# Nanobody mutations against the phosphocarrier protein HPr

The target was the phosphocarrier protein HPr from a Planctomycetaceae bacterium.

Target sequence: MTAATQELPQGPGPLTARRRVVFTRASGLHLRPADQLVRRAAAFQADIWLEGPGGRASGKSLLDLMVLAAACGTMLEIEARGPDAEEAVAALAALIGTGFEASEEGGHYAR

Starting nanobody, numbered sequentially along the chain: EVQLVESGGGLVQAGGFLRLSCELRGSTLSSSTSAWFRQAPGKEREFVAGMNYTARYAEFVKGRFTISRDNAKSTVYLQMSSLKPEDTAIYFCARSLRYRRGTTLDAETYWGRGTQVTVSS

Structure prediction before any mutation:
């Protein structure tokens, strides 16, 4: 597609990426881990979605993620579309798969 | 200016009923996702119930509460039954608006001021 090849920073890599990951956090996808997901997703230009038993949720919408209501053992599919889609799915899969280890005890301080 | 107005809280005996309402005012935007959260003294705000096309409930309240909406009134409800003293909290309505910024789909969450629910034994 000639229009798609004009001066775009991305090479022949995927414009859409998908990754399945098992949600491993024993306490579920509560407000804090959902906020972590949104903050991580916000770093990417790609549109990001997560699909689980509660339906499809925007990875950049706190309430969508909360309604998704993922429990430990739930299989989620991460889908991203955009110039950084592969990086986005990798980052979110890592966060979900590790059970949000980097900020287990706390949200951010009020700033 | 978007404003969420909760109502319907109050003092009720254990085993009782309340219906909370959350009206969206000051906006013609439609939100596909609405939710109720609660915060007891000394505790963190926690999810209670939410809906987009389907309703989801926190495990601790499933079966006793029902979320619903009336789109004509821009209002979301939480029907609470079989109330217990541990349900005592400030209940907050939240709604999500999604918007596109360039090629990126972003979202913003709006919160109401909350309504107090107190359940006495």
């Amino acid at each position: 597609m000639t229009a798609a090849t004009q001066e775009l920073p991305q090479g022949p890599g995927p414009l859409t990426a998908r990754r399945r990951v098992v949600f491993t956090r024993a306490s579920g996808l509560h407000l804090r881990p959902a906020d972590q997901l949104v903050r991580r997703a916000a770093a990417f230009q790609a549109d990001i979605w997560l699909e689980g038993p509660g339906g499809r949720a925007s990875g950049k919408s706190l309430l969508d993620l909360m309604v998704l209501a993922a429990a430990c053992g739930t299989m989620l599919e991460i889908e991203a579309r955009g110039p950084d889609a592969e990086e986005a799915v990798a980052a979110l899969a890592a966060l979900i798969g590790t059970g949000f280890e980097a900020s287990e005890e706390g949200g951010h301080y009020a700033r | 200016e978007v404003q969420l107005v909760e109502s319907g809280g109050g003092l009720v005996q254990a085993g009782g009923f309340l219906r909370l309402s959350c009206e969206l005012r000051g906006s013609t935007l439609s939100s596909s996702t609405s939710a109720w959260f609660r915060q007891a003294p000394g505790k963190e705000r926690e999810f209670v119930a939410g809906m987009n096309y389907t309703a989801r409930y926190a495990e601790f309240v499933k079966g006793r509460f029902t979320i619903s909406r009336d789109n004509a009134k821009s209002t979301v409800y939480l029907q609470m039954s079989s109330l217990k003293p541990e349900d005592t909290a400030i209940y907050f309505c939240a709604r999500s608006l999604r918007y596109r910024r360039g090629t990126t789909l972003d979202a913003e969450t709006y919160w109401g001021r909350g309504t107090q629910v107190t359940v006495s034994s």

All structures and mutation effects came from comparing computed models, and none was measured.

## M51F

In this model, M51F appeared to leave the binder worse at binding the target. This CDR2 position only grazed target V67 with either side chain. Binder Y53 gained packing on target G55, but binder R56, T104 and A107 each lost a contact, suggesting that the ring disturbed the interface indirectly. The starting design remained the baseline.

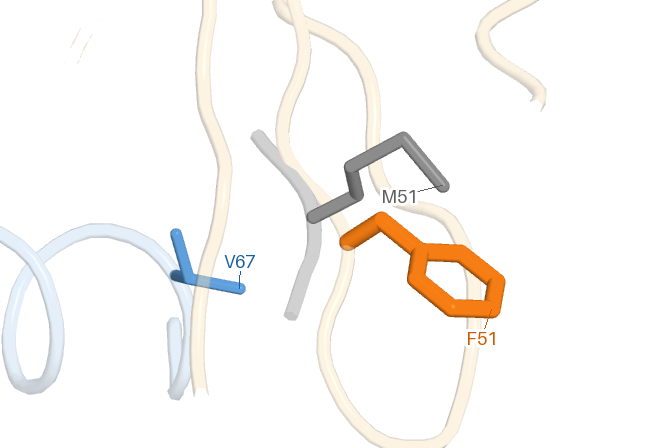
M51F near target V67, with the old side chain in gray, the new one in orange and target residues in blue. Here and below, any dashes link polar atoms that lie close in one sampled model; a bond that most other predictions lack is treated as absent in the text.

## T33K + S96N

Predicted binding with T33K + S96N worsened. In CDR1, T33 had packed on target L63, D64 and V67 and hydrogen-bonded to D64. Lysine bonded to the backbone of target R56 instead and left L63. In CDR3, N96 lost the serine's hydrogen bond to target S61. The pose shifted, and neither mutation was kept.

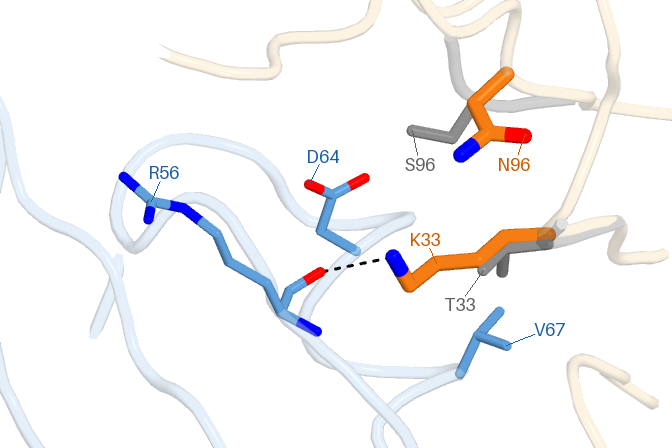
T33K + S96N with target R56, D64 and V67, the old binder overlaid on the new pose.

## Y53S + T54R

With Y53S + T54R, the modelled complex seemed more tightly bound. Neither residue at CDR2 position 53 made steady contact, and R54 only brushed target P53, G54 and V67, where threonine had brushed G54. These contacts did not explain the gain or assign it to either mutation. The pair entered the baseline.

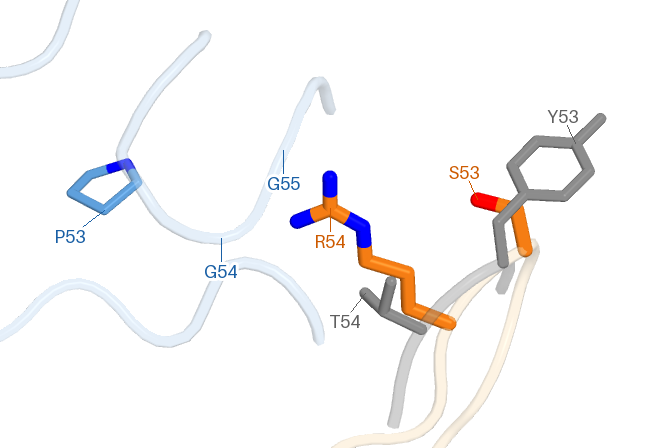
Y53S + T54R beside target P53, G54 and G55.

## S96N

On its own, S96N appeared to leave the binder worse at binding in the model. Asparagine kept the hydrogen bond to target S61 and the packing on L63, and added a bond to D64. Binder R45 also gained packing on target L31. The contacts did not account for the decline, and serine stayed.

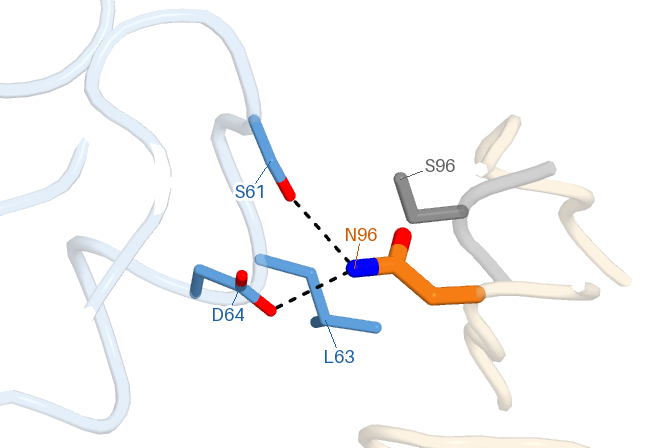
S96N with target S61, L63 and D64.

## R56W

Computed binding worsened with R56W. This CDR2 arginine had packed on target V67 and A69, whereas tryptophan packed on V67 and A71. Binder framework residues F37 and F47 lost their packing on target L31 and M66, respectively. The rigid ring may have fitted less well than a flexible chain, and it was not retained.

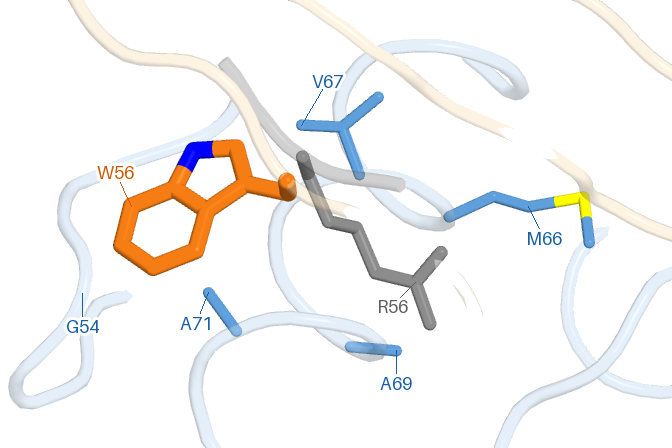
R56W among target G54, M66, V67, A69 and A71.

## R56F

With R56F, the predicted complex seemed more loosely bound. Phenylalanine also traded target A69 for A71, and the same two framework contacts disappeared. Binder F47 moved onto target V67 and A70, while binder S96 lost its bond to target S61. Both aromatics thus seemed to unsettle the wider interface, and R56 stayed.

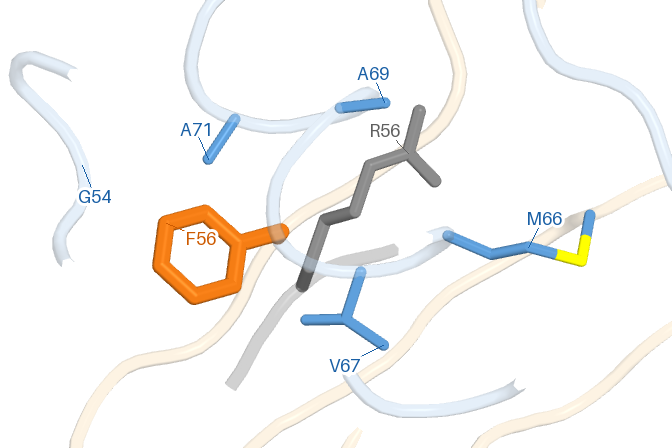
R56F among target G54, M66, V67, A69 and A71.

## R54L

In this model, R54L appeared to leave the binder far worse at binding. Leucine brushed target P53 and G54 as arginine had, but no longer reached V67, and binder F37 lost target L31. Such small changes did not explain the large drop, although arginine's length or charge may have mattered. The baseline kept R54.

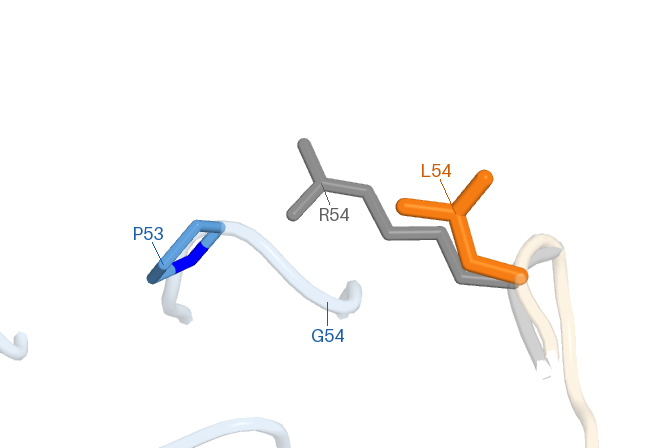
R54L near target P53 and G54, the old binder overlaid on the new pose.

## G50N + S96E

Predicted binding with G50N + S96E worsened. In CDR2, G50 had only grazed target V67, whereas asparagine hydrogen-bonded to the backbone of target L63. E96 kept the serine's contacts and added packing on target S61 and a bond to the L62 backbone. However, the pose shifted and binder T33 lost its bond to target D64. The two effects could not be separated, and neither mutation was kept.

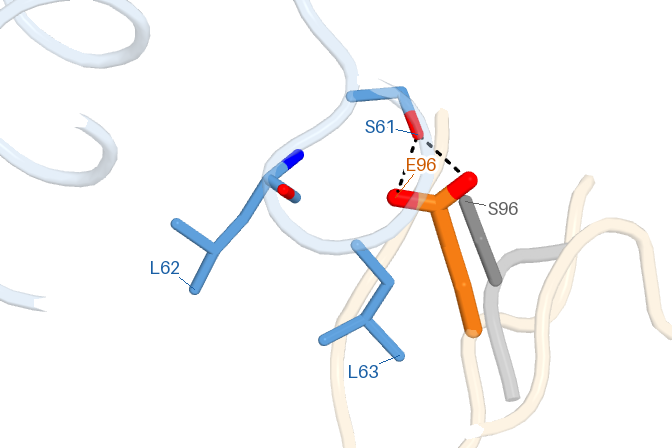
S96E with target S61, L62 and L63.

## T109S

With T109S, the modelled complex seemed far more loosely bound. This CDR3 threonine had packed on target L63, and serine replaced that contact with a bond to the L63 backbone. Binder F37, F47 and R56 lost packing on target L31, M66 and V67, respectively. The threonine methyl group may have helped seat the binder on this hydrophobic patch, and T109 stayed.

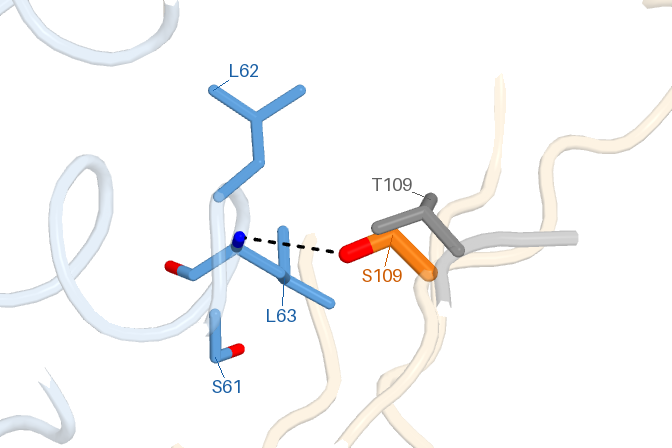
T109S with target S61, L62 and L63.

## T33E + G50I

T33E + G50I appeared to leave the binder worse at binding in the model. I50 added packing on target L63 and V67. E33, however, lost the threonine's bond to target D64 and put a negative charge beside that aspartate. It bonded to target S61, while binder S96 ceased to do so. Charge repulsion or crowding could have contributed, and the pair was dropped.

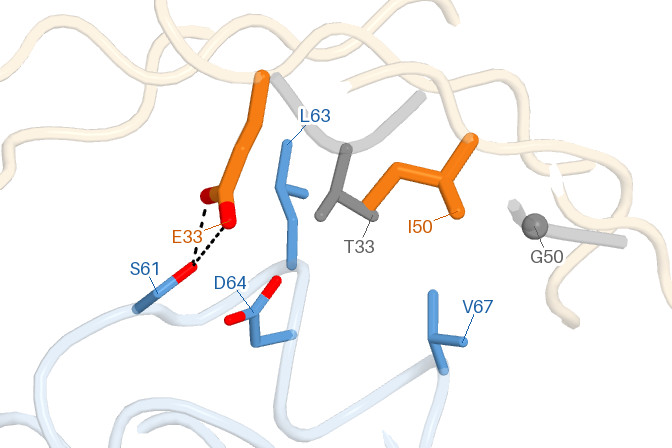
T33E + G50I with target S61, L63, D64 and V67.

## G50Y

Computed binding with G50Y worsened sharply. Where glycine had made almost no contact, tyrosine packed on target L63 and V67 and bonded to D64. The pose shifted, and binder F37 and F47 lost target L31 and M66, although binder R45 and W111 gained packing. The position probably had little room for a side chain, and glycine stayed.

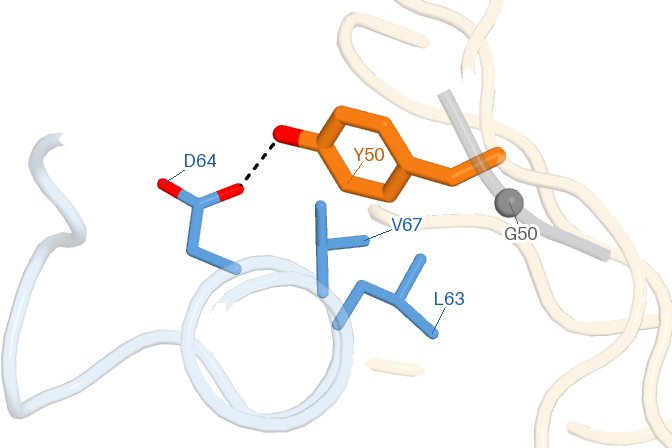
G50Y with target L63, D64 and V67.

## A107L

With A107L, the predicted complex seemed more loosely bound. Leucine packed on target S61 just as this CDR3 alanine had, but binder S96 lost packing on target L63 and binder F37 lost target L31. The added bulk may have displaced neighbouring residues. The baseline was unchanged.

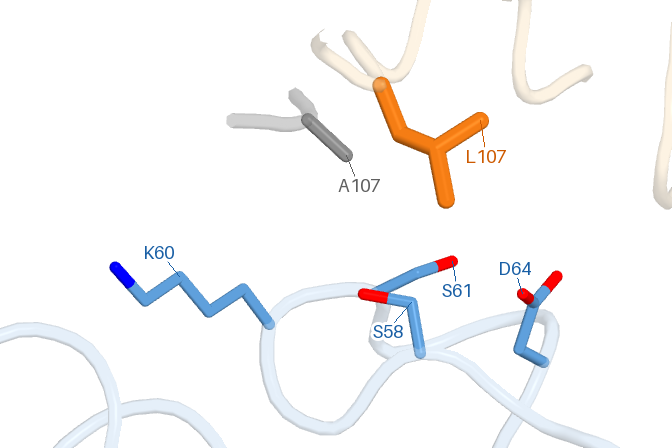
A107L with target S58, K60, S61 and D64.

## R56S + T109I

In this model, R56S + T109I appeared to leave the binder far worse at binding. S56 exchanged the arginine's packing on target V67 and A69 for a bond to the V67 backbone. I109 kept target L63 and added L62, but the pose shifted and binder F37 lost target L31. Neither mutation could be singled out, and both were discarded.

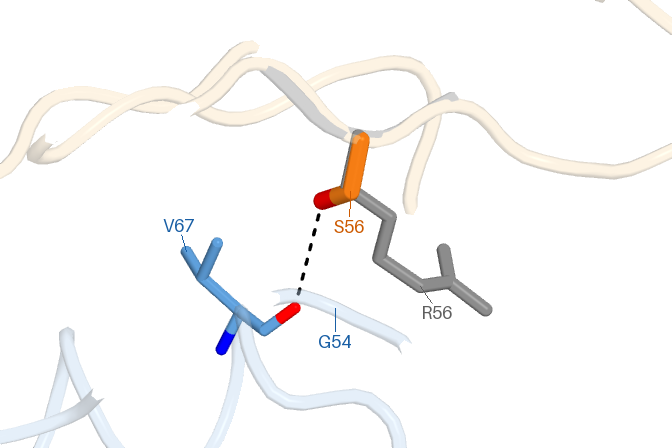
R56S near target G54 and V67, the old binder overlaid on the new pose.

## S96D

Predicted binding with S96D improved. Aspartate kept the serine's bond to target S61 and its packing on L63, and added a bond to the L63 backbone. Binder N52 and R54 also gained bonds to target D64 and the G54 backbone, respectively.

Target L62 and L63 began a helix, where free backbone NH groups typically favor a negative charge. This could explain why aspartate fared better than neutral asparagine. The longer glutamate had been tested only alongside G50N. S96D joined the baseline.

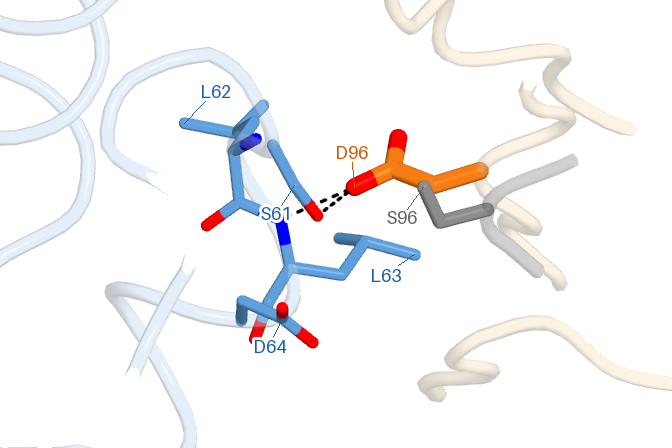
S96D with target S61, L62, L63 and D64.

## R98Y

With R98Y, the modelled complex seemed more tightly bound. This CDR3 arginine had formed a salt bridge with target D64. Tyrosine hydrogen-bonded to the same residue and also packed on target S61. The added packing, with a polar partner still available to D64, may have outweighed the lost charge pair. R98Y was carried forward.

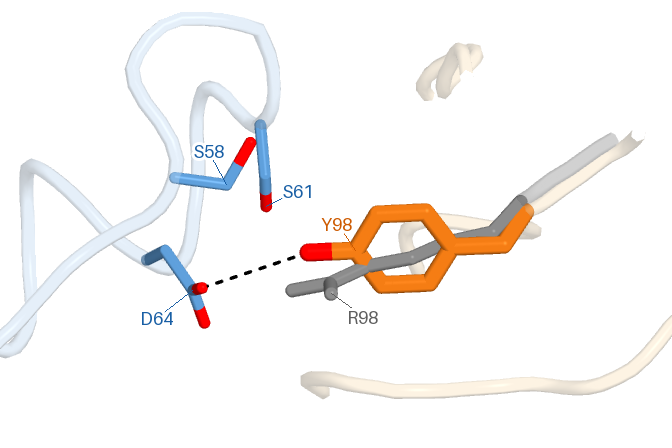
R98Y with target S58, S61 and D64.

## A107V

A107V appeared to leave the binder worse at binding in the model. Alanine had packed on target S61, but valine only grazed K60 and S61. Binder T109 gained packing on target L63, while binder D96 lost its packing on S61 and its bonds to the L62 and L63 backbones. Like leucine, valine seemed to crowd position 96, and alanine stayed.

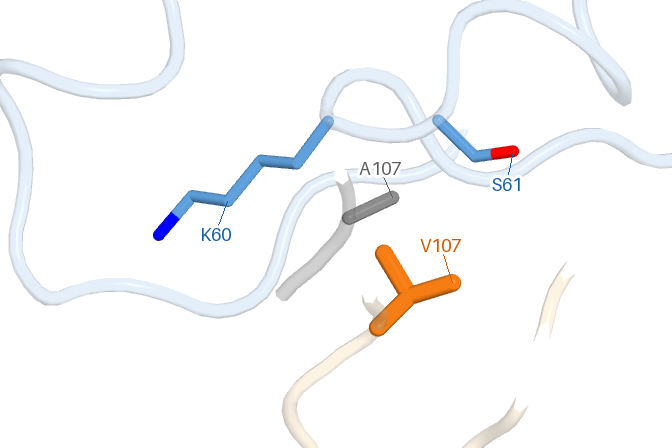
A107V beside target K60 and S61.

## S32Y + A107V

Computed binding with S32Y + A107V worsened. CDR1 position 32 made no steady contact with either residue. V107 packed on target S61, but binder D96 lost its bond to the target L62 backbone. Binder L105 also lost its backbone bond to target D47, and binder D106 its salt bridge with target K60. Valine alone had already been unfavorable and was the likelier cause. Neither mutation was kept.

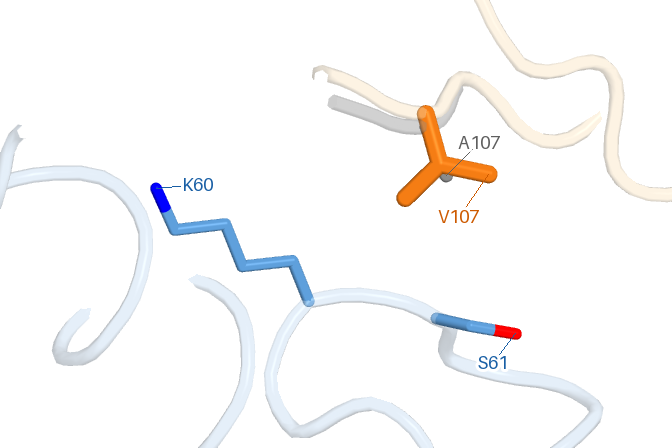
A107V, from the double mutant, beside target K60 and S61.

## Final design

The best design carried Y53S + T54R + S96D + R98Y. It was predicted to bind far better than the starting nanobody, and its interface was modelled with confidence.

Final sequence: EVQLVESGGGLVQAGGFLRLSCELRGSTLSSSTSAWFRQAPGKEREFVAGMNSRARYAEFVKGRFTISRDNAKSTVYLQMSSLKPEDTAIYFCARDLYYRRGTTLDAETYWGRGTQVTVSS

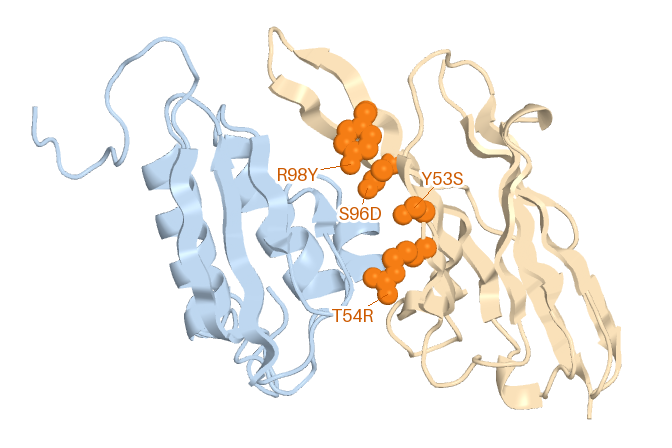
The final complex, with the target in pale blue, the binder in pale orange and the side chains that differ from the start as orange spheres.

## What the predictions favored

The modelled interface centred on the target's helical stretch from L62 to V67, together with L31. Binder T33, A35, F37 and A94 surrounded target L63, F37 and F47 covered M66, and F37 and R45 met L31. The predictions favored preserving this mix of small residues and framework aromatics, with threonine rather than serine at binder position 109.

At the start of that helix, the models favored aspartate at binder position 96, bonding to target S61 and the L62 and L63 backbones. Target D64 was served by neutral hydrogen-bond donors at binder T33, N52 and Y98, the last also packing on S61. Arginine was preferred to the alternatives tested at binder positions 54 and 56. At the edges, binder E44 and D106 paired with target R32 and K60, while binder T104 and L105 bonded to target Q45 and D47.

The predictions disfavored enlarging binder G50 or A107, placing aromatics at 51 or 56, and using asparagine at 96. Charged residues at 33 also fared poorly, though only in double mutants. New contacts were often no benefit when they came with a shifted pose or lost framework packing on target L31 and M66.